Client: The target is a DUF2147 domain-containing protein from Pseudomonadota.

Target sequence: MACTKTLVIAISAALLAAPPAFAQGAGEPTGVWLTQSGDARVKVSKCGGGICGVIVGLKEPIDQATGKPQVDDKNPDPALKKRPMIGLPLFSGMQPASPNKWSGQIYNADDGSSYASTVSLAGPDTLRVEGCVGALCGGENWTRVGR

Starting nanobody, numbered sequentially: EVQLVESGGGVVQPGGSLRLSCAASGFPLGLHKLYWYRQAAGIERELIASIGINGRTDYVKSVKGRFTISRDNSENTMYLQMNSLRAEDTGLYYCAKTQVEVILPNKIVDEDLLYWGQGTLVTVSS

The predicted pose of the binder on its target:
């Protein structure tokens, strides 16, 4: 009876999780987002300790009735009515409210009004954008389409 | 479940009036831009009126001054009052809403992205 006790040195391979090659933007609101309708692309960037959002693309960039680029013609301020839709600020300096959530105002170019709004990460490629009309609140999901 | 149900269509003489209703269920009307469309036989649907979430109304020239769009958020119902009806107003009338609750940045209606009711028939005949 030869009982050979082999000492097995358990080398604990610490699985160093390789940093995700795409960790930039995971859990981050920055990037280019497609609205739920697909009508606009919005670039979200850091600004002033919060986030800003501007229109960077439209499904239909030319107003078919006029043959000219779309403008912010529903804006109640005459000085702003001729500003282009592309480059239009939708929100300026939404501030952190809680983890993965920002709050502020969002501009609706369809009616020329601003509404109380929250923006939250619902996933790495999903941005929940909500607005309120008085006490009634709702919103939509934006899909990441770029960094 | 999201539903839009039109009613109030019927047969009316020229110069007459009808009031159409669009009853909504499964969502609050007040968060959506709302539309009335009509379709005459053999013709594409045409937008005739809209009401925005801030209450702004818009009409096409052919109905302006004769038709009035309105909304009662407490009844979750949109209306179209149609006065001074003419034979060319004959058609199937649809209500529609945006798919999103707050319309954020695009002012051009994409009809492929609207949620539609089933329609109510209006016949203007002598």

Consultant: All structures and binding outcomes here are computed predictions, not measurements.

Client: The first variant changes the binder with L31Y, K107R and L113D. L31 touches target V133, L136 and C137, while L113 grazes target S37 and D39. K107 salt-bridges to target D73 and contacts its V71, M85, A109 and D110. What happens?

Consultant: The combination is predicted to be very damaging. No reliable pose emerges, so the responsible substitution is unclear.

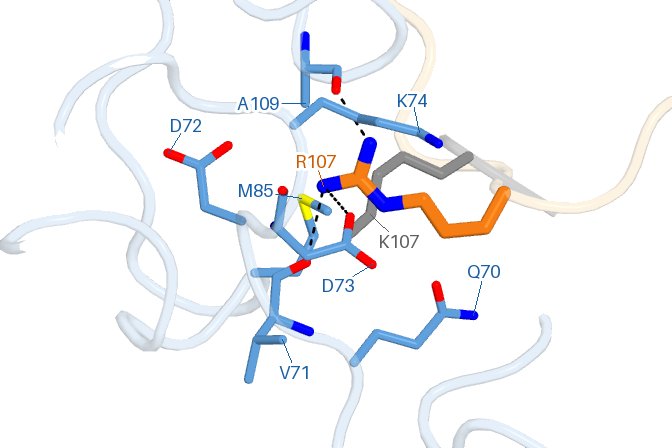
K107R near target V71, D73 and M85, with the old side chain gray, the new one orange and target residues blue. Only one of the repeated predictions is pictured each time, with dashes for its possible hydrogen bonds; the text counts only contacts that most of the models share.

Client: What about K33E with L104F? K33 forms a salt bridge with target D110, and L104 rests against target W142.

Consultant: A large predicted loss, with no dependable placement of the binder. Glutamate could repel the target aspartate, though the bulkier phenylalanine may also contribute.

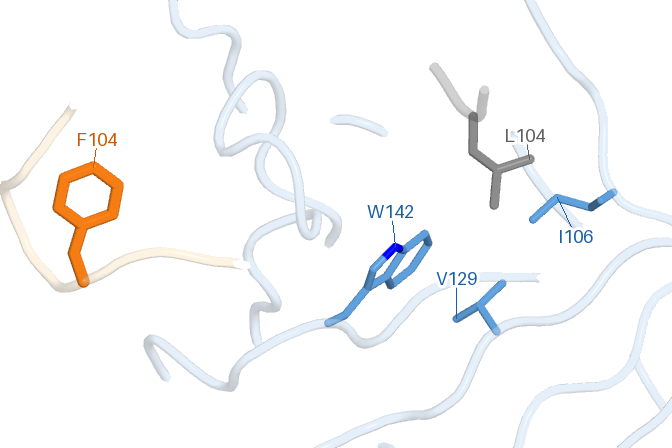
L104F overlaid on the parent pose, near target I106, V129 and W142.

Client: And R56K alone? This CDR2 arginine lies against target K74, another positive residue.

Consultant: It is predicted to be helpful, and this variant becomes the parent sequence. K56 makes no persistent target contact, which may ease repulsion in this setting.

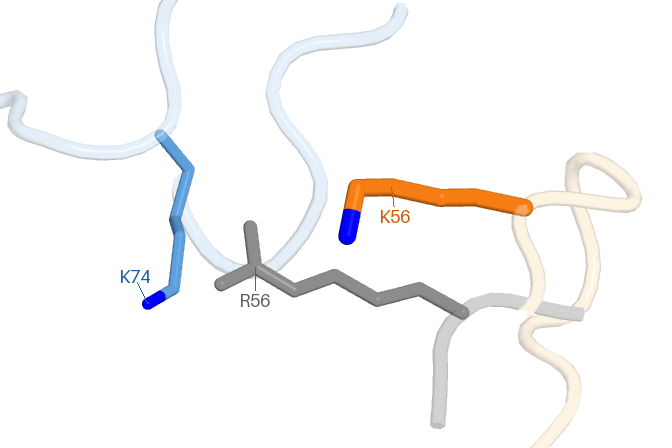
R56K beside target K74.

Client: Next come K107L and I108D in CDR3. K107 pairs with target D73, touches target M85 and hydrogen-bonds through its backbone to target D110. I108 only brushes target Q70 and D110.

Consultant: The pair is predicted to be advantageous, and both carry forward. L107 keeps the backbone bond and nestles against target I55, L58 and M85, while D108 meets the like-charged target D39. Hydrophobic packing plausibly outweighs that repulsion and the lost salt bridge, but neither substitution is isolated.

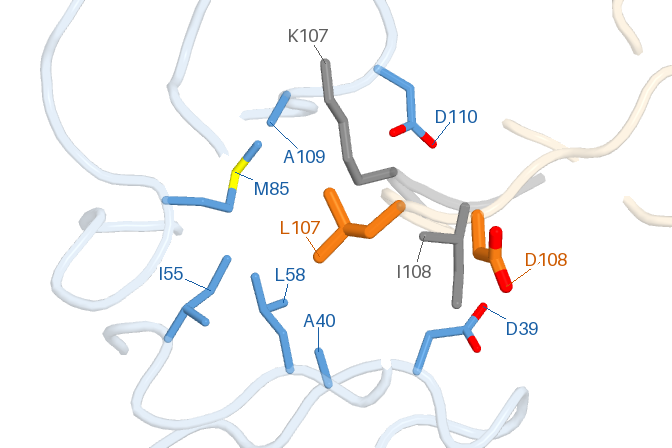
K107L and I108D among target D39, I55, L58 and M85.

Client: How do P28I and L104Y fare? P28 touches target L136, and L104 now sits against target I106, V129, G139 and E140.

Consultant: They are predicted to be very harmful. I28 retains its partner, but Y104 only skims target I106, N108 and E140, suggesting that the larger ring fits poorly.

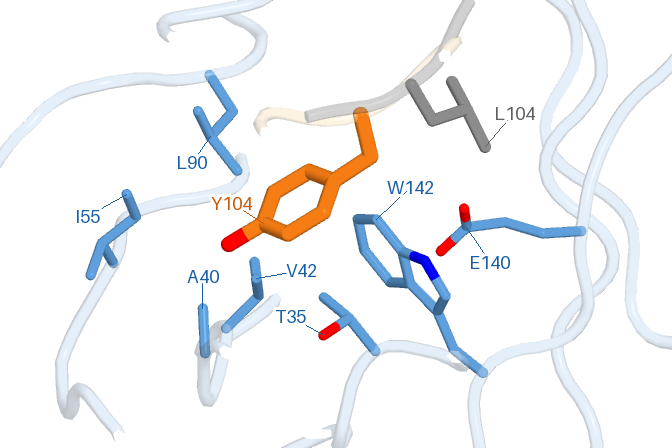
L104Y with target I55, L90, E140 and W142.

Client: Consider G30R with L107V. G30 grazes target L136, and L107 contacts target I55, L58, M85 and D110.

Consultant: The predicted loss is large, and the binder has no convincing pose. Valine may be too short for the hydrophobic patch, or arginine may be hard to accommodate.

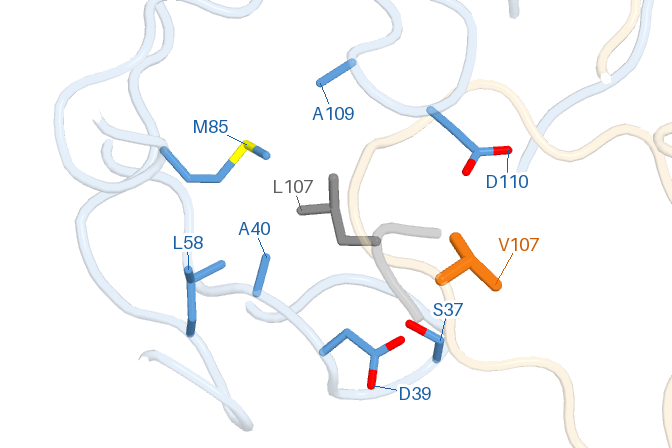
L107V near target A40, L58 and M85.

Client: What does G52K do? This CDR2 glycine has no stable contact with the target.

Consultant: Here it is predicted to be severely damaging. K52 scarcely reaches target K74 and D110, the binder shifts, and its L107 loses the backbone bond to target D110. This parent sequence may be unable to house lysine without disturbing CDR3.

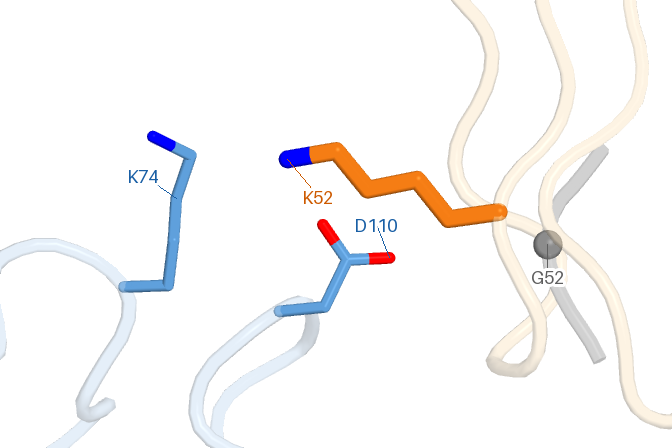
G52K near target K74 and D110.

Client: And restoring arginine with K56R? K56 has no lasting target partner.

Consultant: That brings a large predicted loss. R56 has no lasting partner either, and the small packing changes elsewhere do not explain the result.

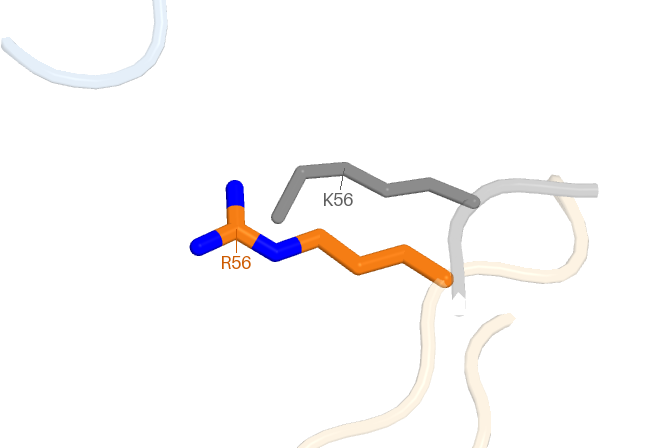
K56R, with no target residue close enough to draw.

Client: Another variant combines I53F, L104N and D108H. On the target, I53 touches Y115 and V133, L104 touches I106, V129, G139 and E140, and D108 touches D39.

Consultant: Together they are predicted to be highly harmful, leaving no trustworthy pose. Polar asparagine on a largely hydrophobic surface is one possible cause among the three.

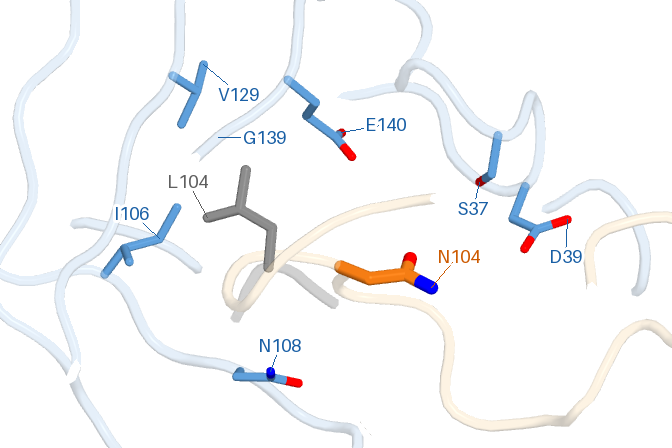
L104N amid target I106, V129, G139 and E140.

Client: What about G30Y and V102Y? G30 lightly touches target L136, and the V102 backbone hydrogen-bonds to target N108.

Consultant: A heavy predicted loss. The two rings may crowd the interface, but the complex is too uncertain to show it.

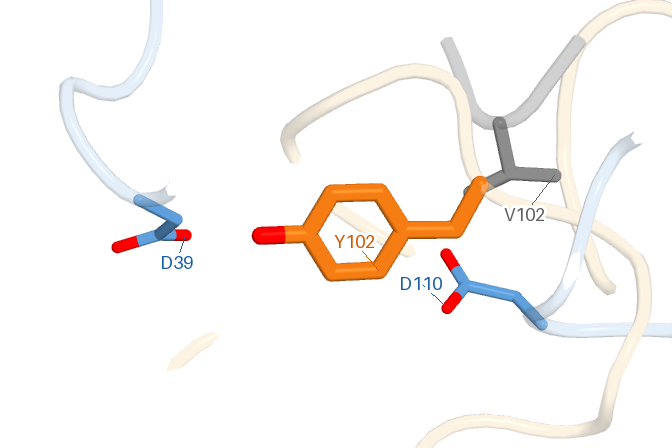
V102Y overlaid on the parent pose, with target D39 and D110.

Client: Suppose G30V comes with P105V. G30 grazes target L136, and P105 lies against target L90 and N108.

Consultant: That is a predicted gain, and both join the parent sequence. V30 brushes target V133 and L136, and V105 meets target A40. The pose shifts: binder K33 salt-bridges to target D110 and binder N54 bonds to the target D111 backbone, while some CDR3 hydrogen bonds disappear. The benefit may come from this repositioning, which either valine could cause.

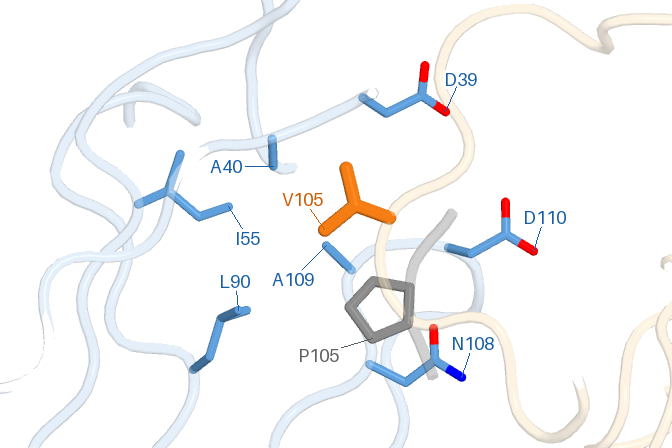
P105V with target A40, L90 and N108.

Client: How about E101Y in CDR3? The glutamate rests on target G138.

Consultant: It is predicted to be strongly damaging. Y101 touches target G138 and G139, but binder V102 loses target G138 and binder L104 loses its backbone bond with target D110. The ring may unsettle the rest of the loop.

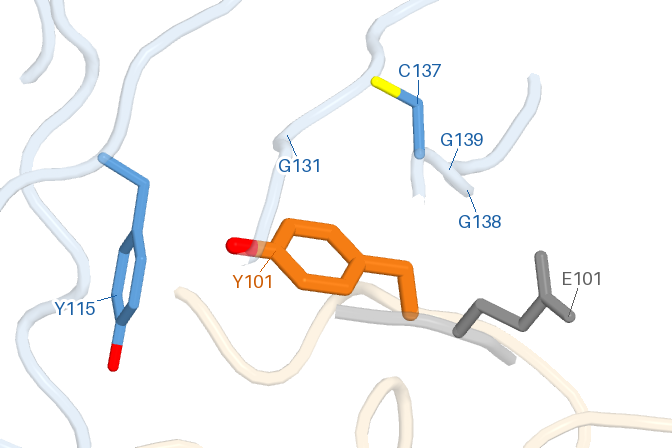
E101Y near target Y115, G138 and G139.

Client: And I103P with N106L? The I103 backbone bonds to target N108, and N106 touches target D110.

Consultant: A predicted loss, though not a severe one. Both contacts persist, while binder L107 leaves target E60 and binder K56 nears the positive target K74. Proline might strain the loop, but the contacts offer no clear explanation.

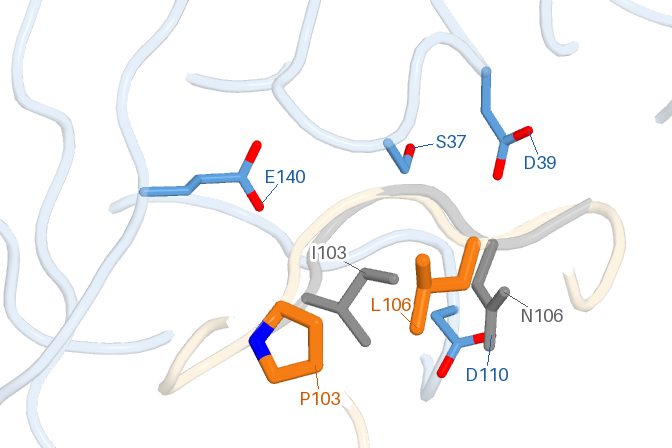
I103P and N106L with target S37, D39, D110 and E140.

Client: Now take G52K, K56R and D108I together. G52 has no steady partner, K56 now bonds to the backbones of target K74 and D111, and D108 sits near the negative target E60.

Consultant: This variant is predicted to be advantageous and becomes the parent sequence. K52 forms a salt bridge and a hydrogen bond with target D110, despite the nearby positive target K74. R56 bonds to the target K74 backbone, and I108 lies against target K59 and E60. G52K and K56R are each large predicted losses alone in an earlier parent sequence, so the shifted pose, their pairing or removal of the acidic D108 may make the difference.

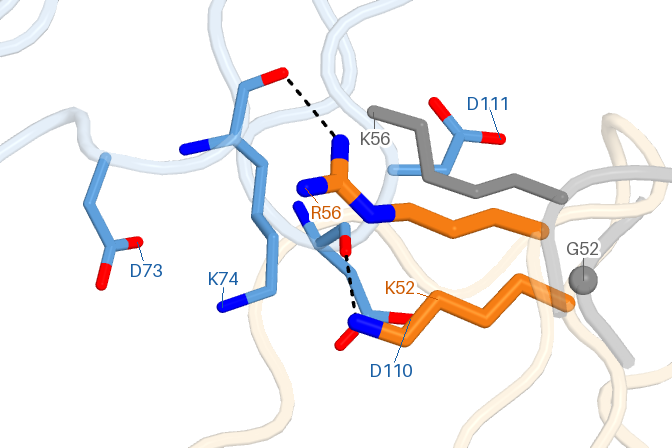
K56R and G52K beside target D73, K74, D110 and D111.

Client: What does L31F do in CDR1? The leucine contacts target V133 and L136.

Consultant: It is predicted to be very harmful. F31 moves to target Y115, G131 and G138, the pose changes, and binder K33 loses its salt bridge with target D110. The ring probably needs more room than the leucine site offers.

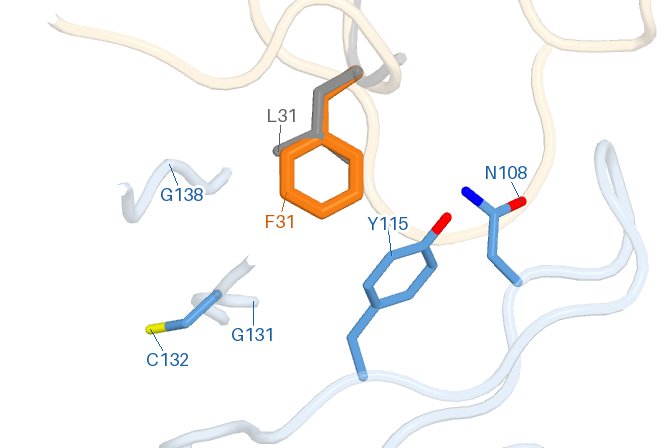
L31F, with the old binder overlaid on the new pose, near target Y115, G131 and G138.

Client: And N54E? This asparagine hydrogen-bonds with target D111 and S113.

Consultant: The predicted loss is large. E54 still touches target D111 but loses those bonds, and its negative charge probably suits this acidic loop poorly.

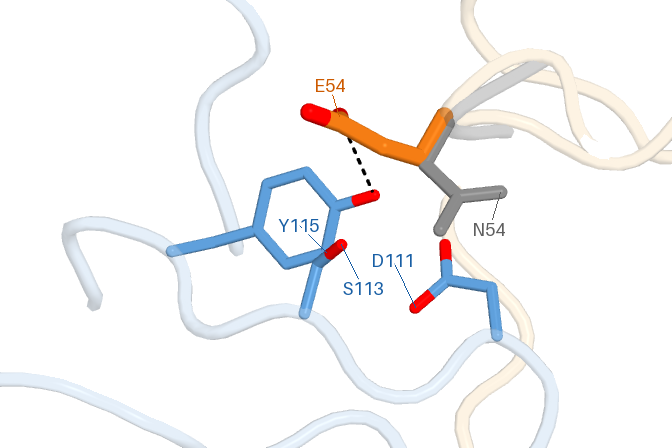
N54E beside target D111, S113 and Y115.

Client: What about I53M with I108K? I53 leans on target Y115, and I108 on target K59 and E60.

Consultant: The pair is predicted to be tolerated, with essentially no change, so the parent sequence stays. M53 keeps target Y115 and K108 keeps target E60, suggesting some latitude at both positions.

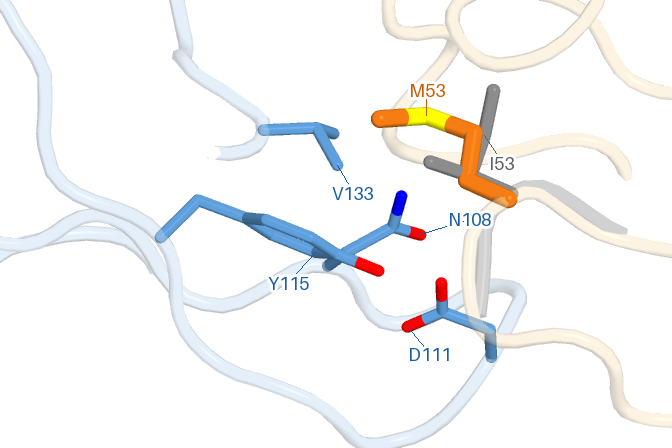
I53M near target Y115 and V133.

Client: Which variant is best overall?

Consultant: The one formed by adding G52K, K56R and D108I, a large predicted gain over the start. Positions 56 and 108 return to their starting residues, leaving G30V, G52K, P105V and K107L as the net substitutions.

Final sequence: EVQLVESGGGVVQPGGSLRLSCAASGFPLVLHKLYWYRQAAGIERELIASIKINGRTDYVKSVKGRFTISRDNSENTMYLQMNSLRAEDTGLYYCAKTQVEVILVNLIVDEDLLYWGQGTLVTVSS

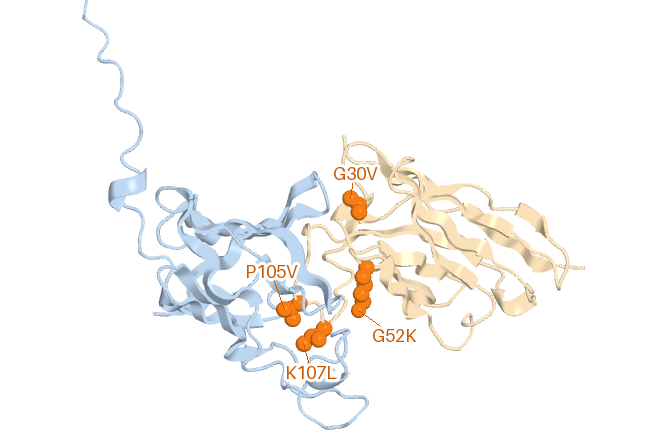
The final complex, with the target pale blue, the binder pale orange and side chains that differ from the start as orange spheres.

Client: What does this target want from a binder?

Consultant: The predictions favor aliphatic side chains on its hydrophobic patches: binder L31 against target V133 and L136, binder L104 against target I106, and binder L107 against target L58 and M85. Valines at binder positions 30 and 105 are favored as a pair.

At the target's acidic D110 and D111 loop, they favor positive charges and neutral hydrogen bonders: binder K33, N54 and, only in the final context, K52. Binder position 53 accepts isoleucine or methionine against target Y115, and position 108 is fairly permissive.

They argue against aromatic rings at binder positions 31 and 101 and glutamate at 54. Rings at 102 or 104, asparagine at 104, glutamate at 33 and valine at 107 also look unfavorable, though that evidence comes only from combined substitutions.